Designing a nanobody against a bacterial methylated-DNA--protein-cysteine methyltransferase

The starting design was a 121-residue nanobody set against this DNA repair protein. Every structure and effect on binding below is a computed estimate, presumably reasonable but never measured.

Target sequence: MKFLTTPDYVRFTTPLGPMLAAATDQGICGLWFDGQRHQPDMAAWKQAPQHPLLQQTADFMDAYFAGGKLAFTLPLDLAGGTPFQQAVWQALLQIPPGATTSYGALSHSLGRPSAVRAVAGAVGRNPVSVLVPCHRVLGMDGSLTGYAGGLERKTALLQLEGVRV

Starting nanobody: QVQLVESGGGSVQAGGSLRLSCAASGYISSDAAIAWFRQAPGKGDERVAVIRLRSGSTNYADSVKGRFTISQDNAKNTVYLQMNSLKPEDTALYYCASLGTDEDDKPRLNWGQGTQVTVSS

Computed backbone of the complex, before any changes:
Amino acid sequence: MKFLTTPDYVRFTTPLGPMLAAATDQGICGLWFDGQRHQPDMAAWKQAPQHPLLQQTADFMDAYFAGGKLAFTLPLDLAGGTPFQQAVWQALLQIPPGATTSYGALSHSLGRPSAVRAVAGAVGRNPVSVLVPCHRVLGMDGSLTGYAGGLERKTALLQLEGVRV
Amino acid sequence: QVQLVESGGGSVQAGGSLRLSCAASGYISSDAAIAWFRQAPGKGDERVAVIRLRSGSTNYADSVKGRFTISQDNAKNTVYLQMNSLKPEDTALYYCASLGTDEDDKPRLNWGQGTQVTVSS
Repeated sequence: MKFLTTPDYVRFTTPLGPMLAAATDQGICGLWFDGQRHQPDMAAWKQAPQHPLLQQTADFMDAYFAGGKLAFTLPLDLAGGTPFQQAVWQALLQIPPGATTSYGALSHSLGRPSAVRAVAGAVGRNPVSVLVPCHRVLGMDGSLTGYAGGLERKTALLQLEGVRV
Repeated sequence: QVQLVESGGGSVQAGGSLRLSCAASGYISSDAAIAWFRQAPGKGDERVAVIRLRSGSTNYADSVKGRFTISQDNAKNTVYLQMNSLKPEDTALYYCASLGTDEDDKPRLNWGQGTQVTVSS
């Protein structure tokens, strides 16, 4: 991940552990559970607890964990990814709460049916957990396979959205 | 490990009320969310109500808004579902779930066994 400008961030608590949200002037560029795989080096980032977009993100996450199937309408900034990563993450955004897909089906929808492993790699490096819904991608047999935040969190997120796994 | 035990189910005439309890034993994080689900015969699970223990934030399924109220009593480690103006469509197995971290700060999803609610015409 390369960020074109230094992000601002805020930390907040959730039922699945602490999270960090990050924003650029273009939108939300990151959302991670504490200790999640692929979390970037944040040494230069600025903690901004009063940032309006970050406050709105924390408020959305509070409502999400209270069982809301709320549409996230705030702007996202995914420009830190490669063009391939951005295409994968944009395809993830089309998966609504309560629905799932497979890595194979996602690869086919991208016109890349032979690139399933590369697609899975991009899915796992999703910088905006939950809002870009990589947790909604399963193996063809319905298995969880993997999740950067851990499989117990993936199970909980899916169950919150009405999917039994 | 948290254990969840539901109680308060039973049979009631349409228009009546019941109060369900979800008693938690063992450790439960102050940041946890507690949810009530129901499974009606021949239907999938429906998430009925959720409460965030720390903030008190709640959310309800559209089918029960205005009729059901979720609440907590932290002194008893118990979450309640007050069900008013019950309809035959509310007939289901009601069960609670907890979403939180354990004593080692690991995320955990726990389920109760459920309590039956039957609403007759």

Residues are numbered sequentially along each chain, not by an antibody scheme. The binder's CDR2 lay along the target's helix from Asp62 to Ala66, where binder Arg52 formed a salt bridge with Asp62. CDR1 and CDR3 met the target loop at Pro15, and CDR3 also reached a second helix, from Glu152 to Gln159. From the framework, binder Asp45 and Tyr95 held target Arg164, while binder Arg47 hydrogen-bonded to the backbone of target Gly67 and Leu160. Each trial mutated the binder and was compared with the baseline, the best design up to then.

Trial 1. Changing serine 57 to tyrosine in CDR2 left predicted affinity about the same. The serine had hydrogen-bonded to target Asp62, whereas the ring lay against Asp62, Ala63 and Ala66. The added packing perhaps just offset the lost bond, and serine stayed.

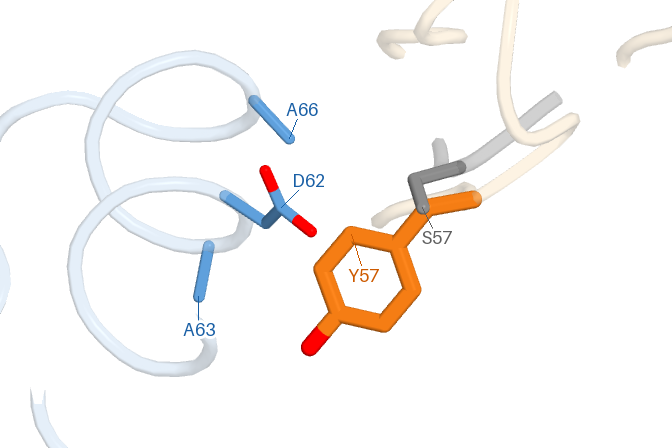
Serine 57 to tyrosine, with the old side chain gray, the new one orange, and target Asp62, Ala63 and Ala66 blue. These views use one predicted model apiece and draw its polar contacts as dashes; a bond that most other predictions lack is treated as absent in the text.

Trial 2. With glycine 100 to lysine in CDR3, the design came out behind in the prediction. Glycine had only grazed target Pro15, and the mutant could not be placed reliably. The loop may need glycine's small size or backbone freedom here.

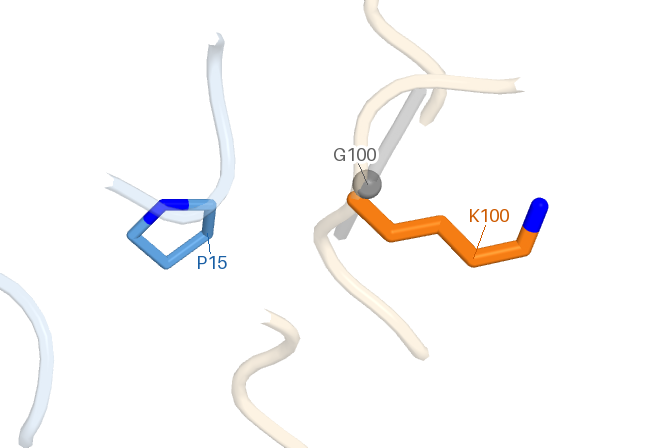
Glycine 100 to lysine, beside target Pro15.

Trial 3. Aspartate 31 to leucine, in CDR1, was predicted to bind worse. The aspartate had sat lightly against target Thr13, Thr14 and Pro15, and the mutant had no dependable pose. A polar side chain probably suits this spot near two threonine hydroxyls.

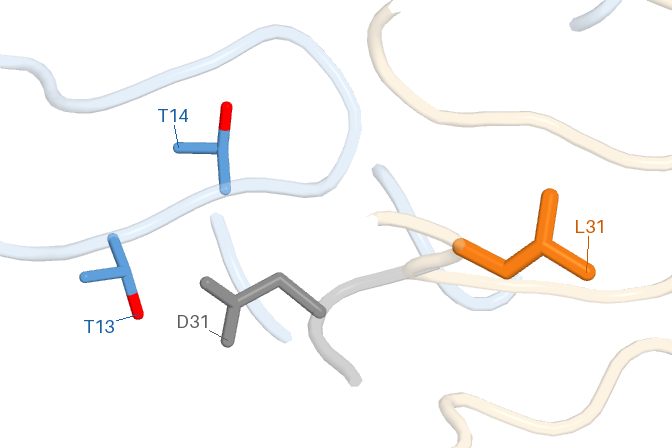
Aspartate 31 to leucine, laid onto the earlier design's pose, with target Thr13 and Thr14.

Trial 4. Leucine 109 to phenylalanine in CDR3 gave higher predicted affinity and became the baseline. Leucine had rested on target Gln159, and the broader ring also reached Ala156, plausibly covering more of the helix. Elsewhere, binder Leu99 met target Leu160, and binder Asn59 gained a backbone hydrogen bond with target Ala66.

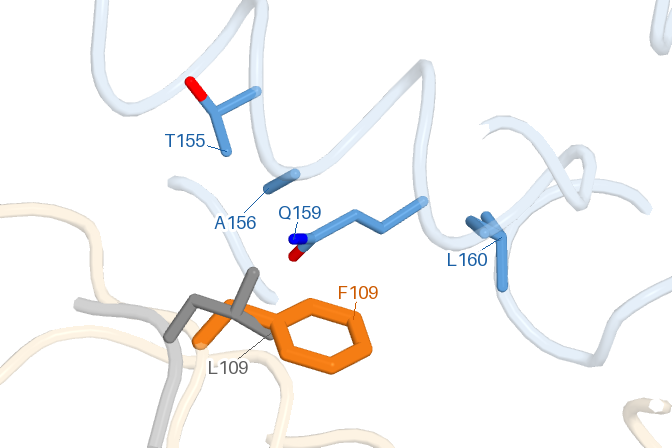
Leucine 109 to phenylalanine, with target Thr155, Ala156, Gln159 and Leu160.

Trial 5. Valine 50 to isoleucine in CDR2, together with proline 107 to alanine in CDR3, made no clear difference to predicted binding. Isoleucine kept target Ala66 but lost Gly67, while alanine kept target Arg153 and added Leu16. Binder Asn59 lost its backbone bond to target Ala66 and its contact with Gly68. Gains and losses may have cancelled, and neither mutation was kept.

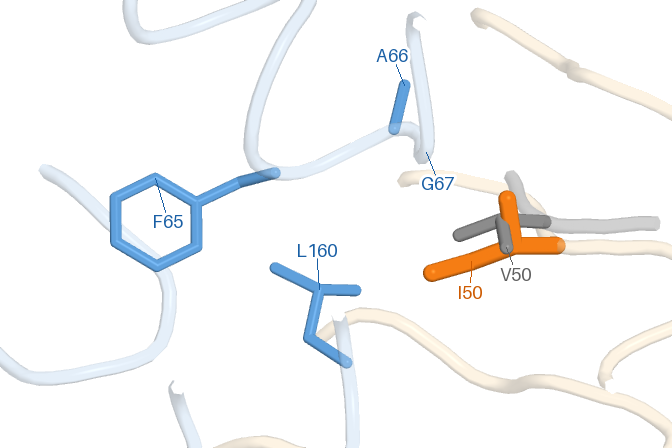
Valine 50 to isoleucine, with target Phe65, Ala66, Gly67 and Leu160.

Trial 6. Serine 57 to arginine came out ahead in the prediction and was carried forward. In place of serine's hydrogen bond, arginine formed salt bridges with target Asp59 and Asp62 and lay along Asp62, Ala63 and Ala66, although binder Asn59 lost its backbone-to-backbone bond. Tyrosine had covered the same three residues without benefit, so the positive charge was the likely advantage.

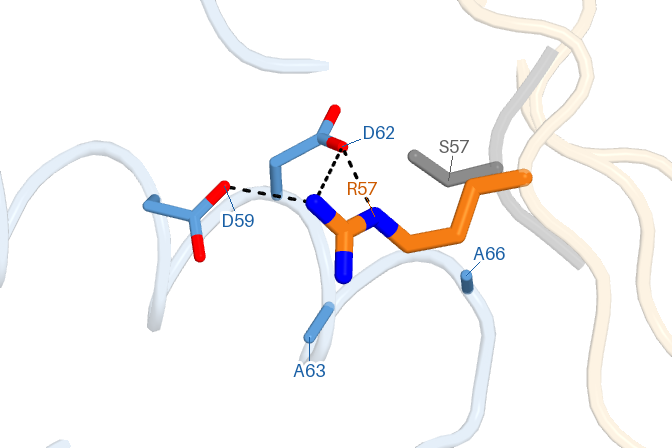
Serine 57 to arginine, with target Asp59, Asp62, Ala63 and Ala66.

Trial 7. Predicted affinity was far lower with serine 55 to aspartate in CDR2. Serine had brushed target Asp62, while aspartate made no lasting contact. Binder Arg52 also lost its packing on target Pro15 and Phe65 and its bond to the Asp62 backbone. The new negative charge may have been repelled by this acidic helix, unsettling the loop.

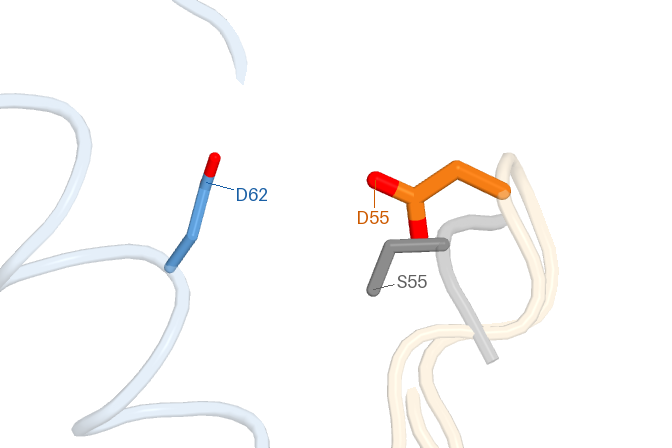
Serine 55 to aspartate, near target Asp62.

Trial 8. Threonine 101 to leucine in CDR3 made a better predicted binder, which became the baseline. Both residues formed a backbone hydrogen bond with target Pro15 and touched Leu16, but leucine extended to Gly17. Binder Phe109 also gained target Leu160. A longer nonpolar side chain seemed to fit this hydrophobic loop.

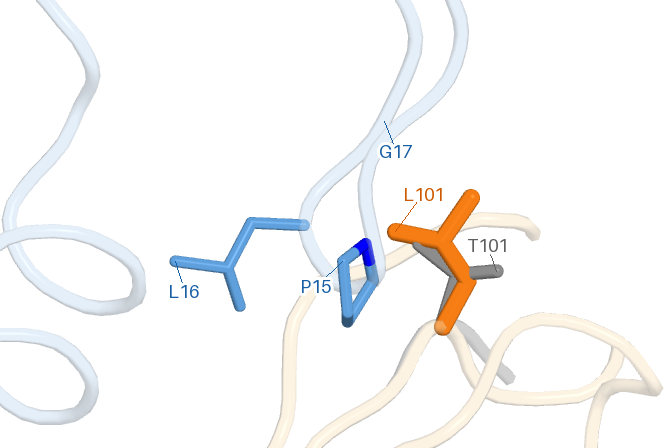
Threonine 101 to leucine, with target Pro15, Leu16 and Gly17.

Trial 9. Pairing aspartate 31 to glutamate with asparagine 59 to threonine in CDR2 left the prediction essentially level. Glutamate preserved the hydrogen bond that aspartate now made to target Thr13 and added packing there. Threonine still bonded to the target's Ala66 backbone but lost Gly68. Binder Ser55 gained a hydrogen bond to target Asp62, while the binder's own Asp62 lost a salt bridge with target Lys69. The baseline stood.

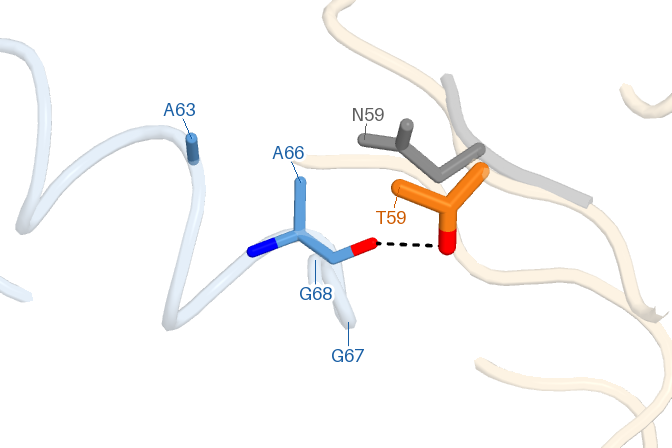
Asparagine 59 to threonine, with target Ala63, Ala66, Gly67 and Gly68.

Trial 10. Combining aspartate 31 to glutamate with leucine 99 to alanine in CDR3 was predicted to bind better, and both mutations were kept. Glutamate again bonded to and rested on target Thr13. Leucine had contacted target Pro15, Leu16, Phe65, Ala156 and Leu160, whereas alanine only skimmed the first two. The contacts do not readily explain the gain, and since neither mutation was tried alone, neither can take the credit.

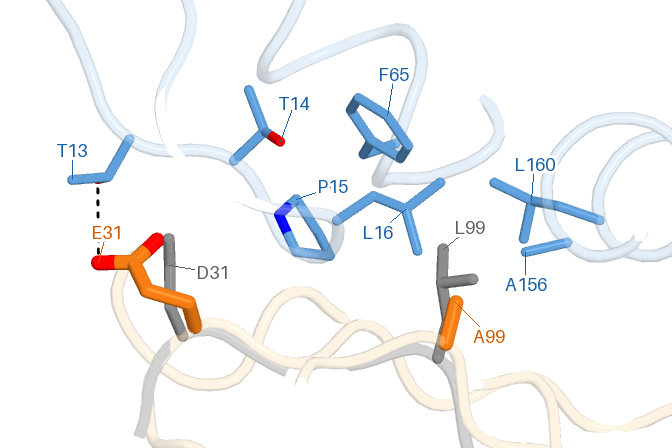
Leucine 99 to alanine and aspartate 31 to glutamate, with target Thr13, Thr14, Pro15, Leu16, Phe65, Ala156 and Leu160.

Trial 11. Glycine 100 to aspartate with proline 107 to valine fell far behind in the prediction. Glycine had been just within reach of target Pro15 and Leu16, and proline had lain against Leu16 and Arg153. The mutant's placement was uncertain. Either mutation could be responsible, though lysine had already suggested that position 100 tolerates charged side chains poorly.

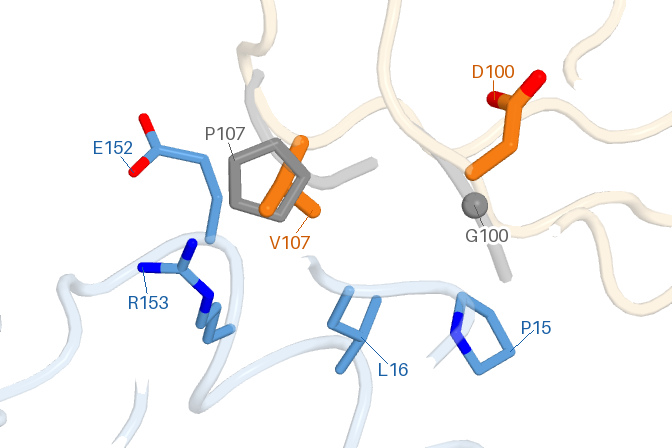
Proline 107 to valine and glycine 100 to aspartate, with target Pro15, Leu16, Glu152 and Arg153.

Trial 12. Proline 107 to leucine alone was expected to be a much weaker binder. Leucine retained target Leu16 and Arg153 and added Glu152, and binder Arg47 gained target Leu160. However, binder Asp45 lost its salt bridge with target Arg164, and binder Arg47 and Val50 lost their packing on target Gly67. Since alanine had been tolerated in a pair, leucine's bulk may have shifted the whole binder.

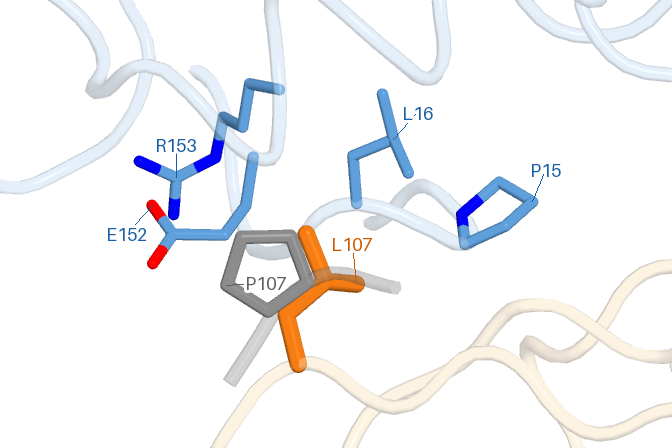
Proline 107 to leucine, with target Pro15, Leu16, Glu152 and Arg153.

Trial 13. Phenylalanine 109 to tyrosine sharply lowered predicted affinity. The phenyl ring had nestled against target Ala156, Gln159 and Leu160, and no trustworthy pose emerged for tyrosine. Its extra hydroxyl may have lacked room or a bonding partner on this largely nonpolar patch.

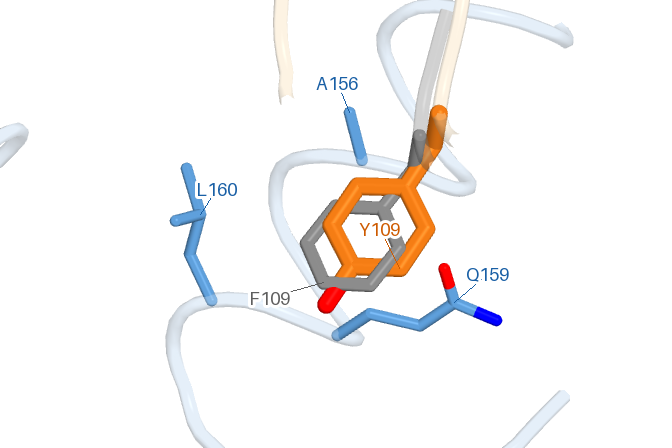
Phenylalanine 109 to tyrosine, with target Ala156, Gln159 and Leu160.

Trial 14. After alanine 33 to valine in CDR1, predicted binding was roughly unchanged. Alanine had lightly touched target Pro15 and Phe65. Valine sat more firmly on Pro15, and binder Ala99 reached target Leu160. The extra bulk apparently fitted but added little, so alanine remained.

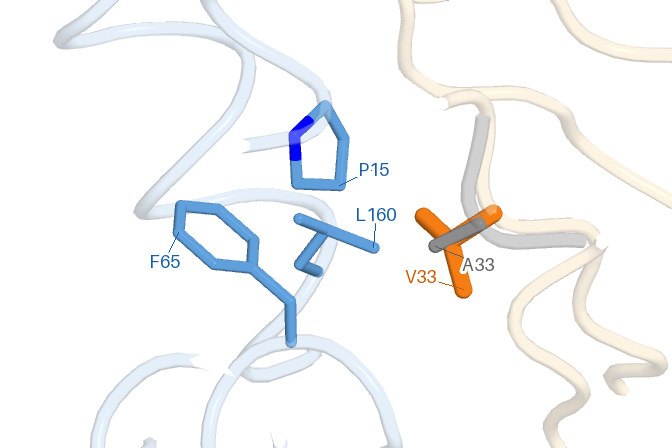
Alanine 33 to valine, with target Pro15, Phe65 and Leu160.

Trial 15. Leucine 101 to isoleucine was about even with the baseline in the prediction, so leucine stayed. Isoleucine kept the backbone bond to target Pro15 and the contact with Leu16, but lost Gly17. This suggests that leucine's advantage over threonine came more from its nonpolar character than from reaching Gly17.

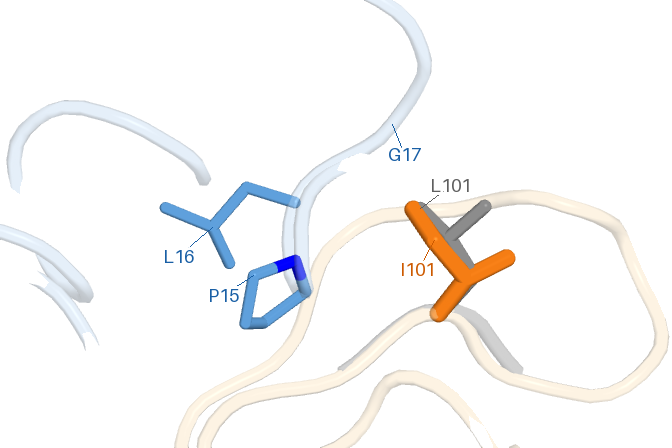
Leucine 101 to isoleucine, with target Pro15, Leu16 and Gly17.

Trial 16. Leucine 101 to phenylalanine made a far poorer predicted binder. Leucine had fitted along target Pro15, Leu16 and Gly17, but the mutant found no convincing position. A rigid ring was probably too large for a site that accepted both leucine and isoleucine.

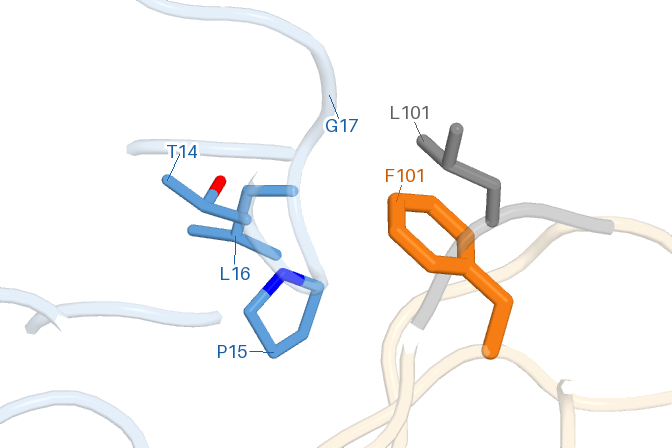
Leucine 101 to phenylalanine, with target Thr14, Pro15, Leu16 and Gly17.

Trial 17. Asparagine 59 to aspartate was predicted to bind much worse. Aspartate still touched target Gly67 and Gly68 but lost the hydrogen bond to the Ala66 backbone. Binder Phe109 lost target Leu160, although binder Arg47 gained it and binder Pro107 gained target Glu152. Asparagine and threonine can both donate a hydrogen bond to a backbone carbonyl, while a carboxylate cannot, which likely explains the difference.

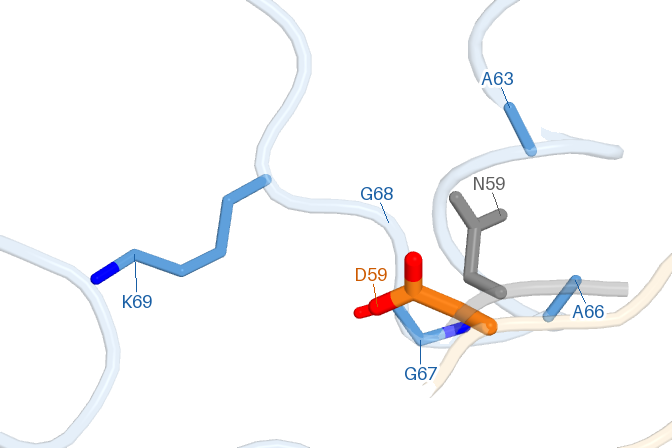
Asparagine 59 to aspartate, with target Ala63, Ala66, Gly67, Gly68 and Lys69.

The best design came from trial 10 and carried Glu31, Arg57, Ala99, Leu101 and Phe109. Its interface was confidently modelled, and its predicted affinity was far higher than that of the start.

Final nanobody: QVQLVESGGGSVQAGGSLRLSCAASGYISSEAAIAWFRQAPGKGDERVAVIRLRSGRTNYADSVKGRFTISQDNAKNTVYLQMNSLKPEDTALYYCASAGLDEDDKPRFNWGQGTQVTVSS

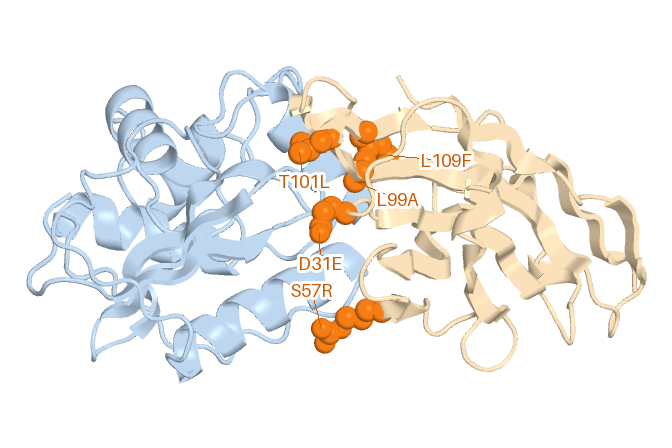
The final complex, with the target pale blue, the binder pale orange and side chains that differ from the start as orange spheres.

Against the target's acidic Asp59 and Asp62, the predictions favored positive charge, supplied by binder Arg57 alongside Arg52. They also favored a hydrogen-bond donor at binder position 59, facing the target's Ala66 backbone, and disfavored aspartate at binder positions 55 and 59. Near target Thr13, binder position 31 did best with a polar residue.

On the nonpolar surfaces, the preferred side chains were leucine or isoleucine at binder position 101, against target Leu16, and phenylalanine at 109, against target Ala156, Gln159 and Leu160. The best design kept binder positions 99, 100 and 107 compact, and retained the untested framework contacts from Asp45, Arg47, Tyr95 and Trp111. The predictions argued against leucine at 31 or 107, charge at 100, phenylalanine at 101 and tyrosine at 109.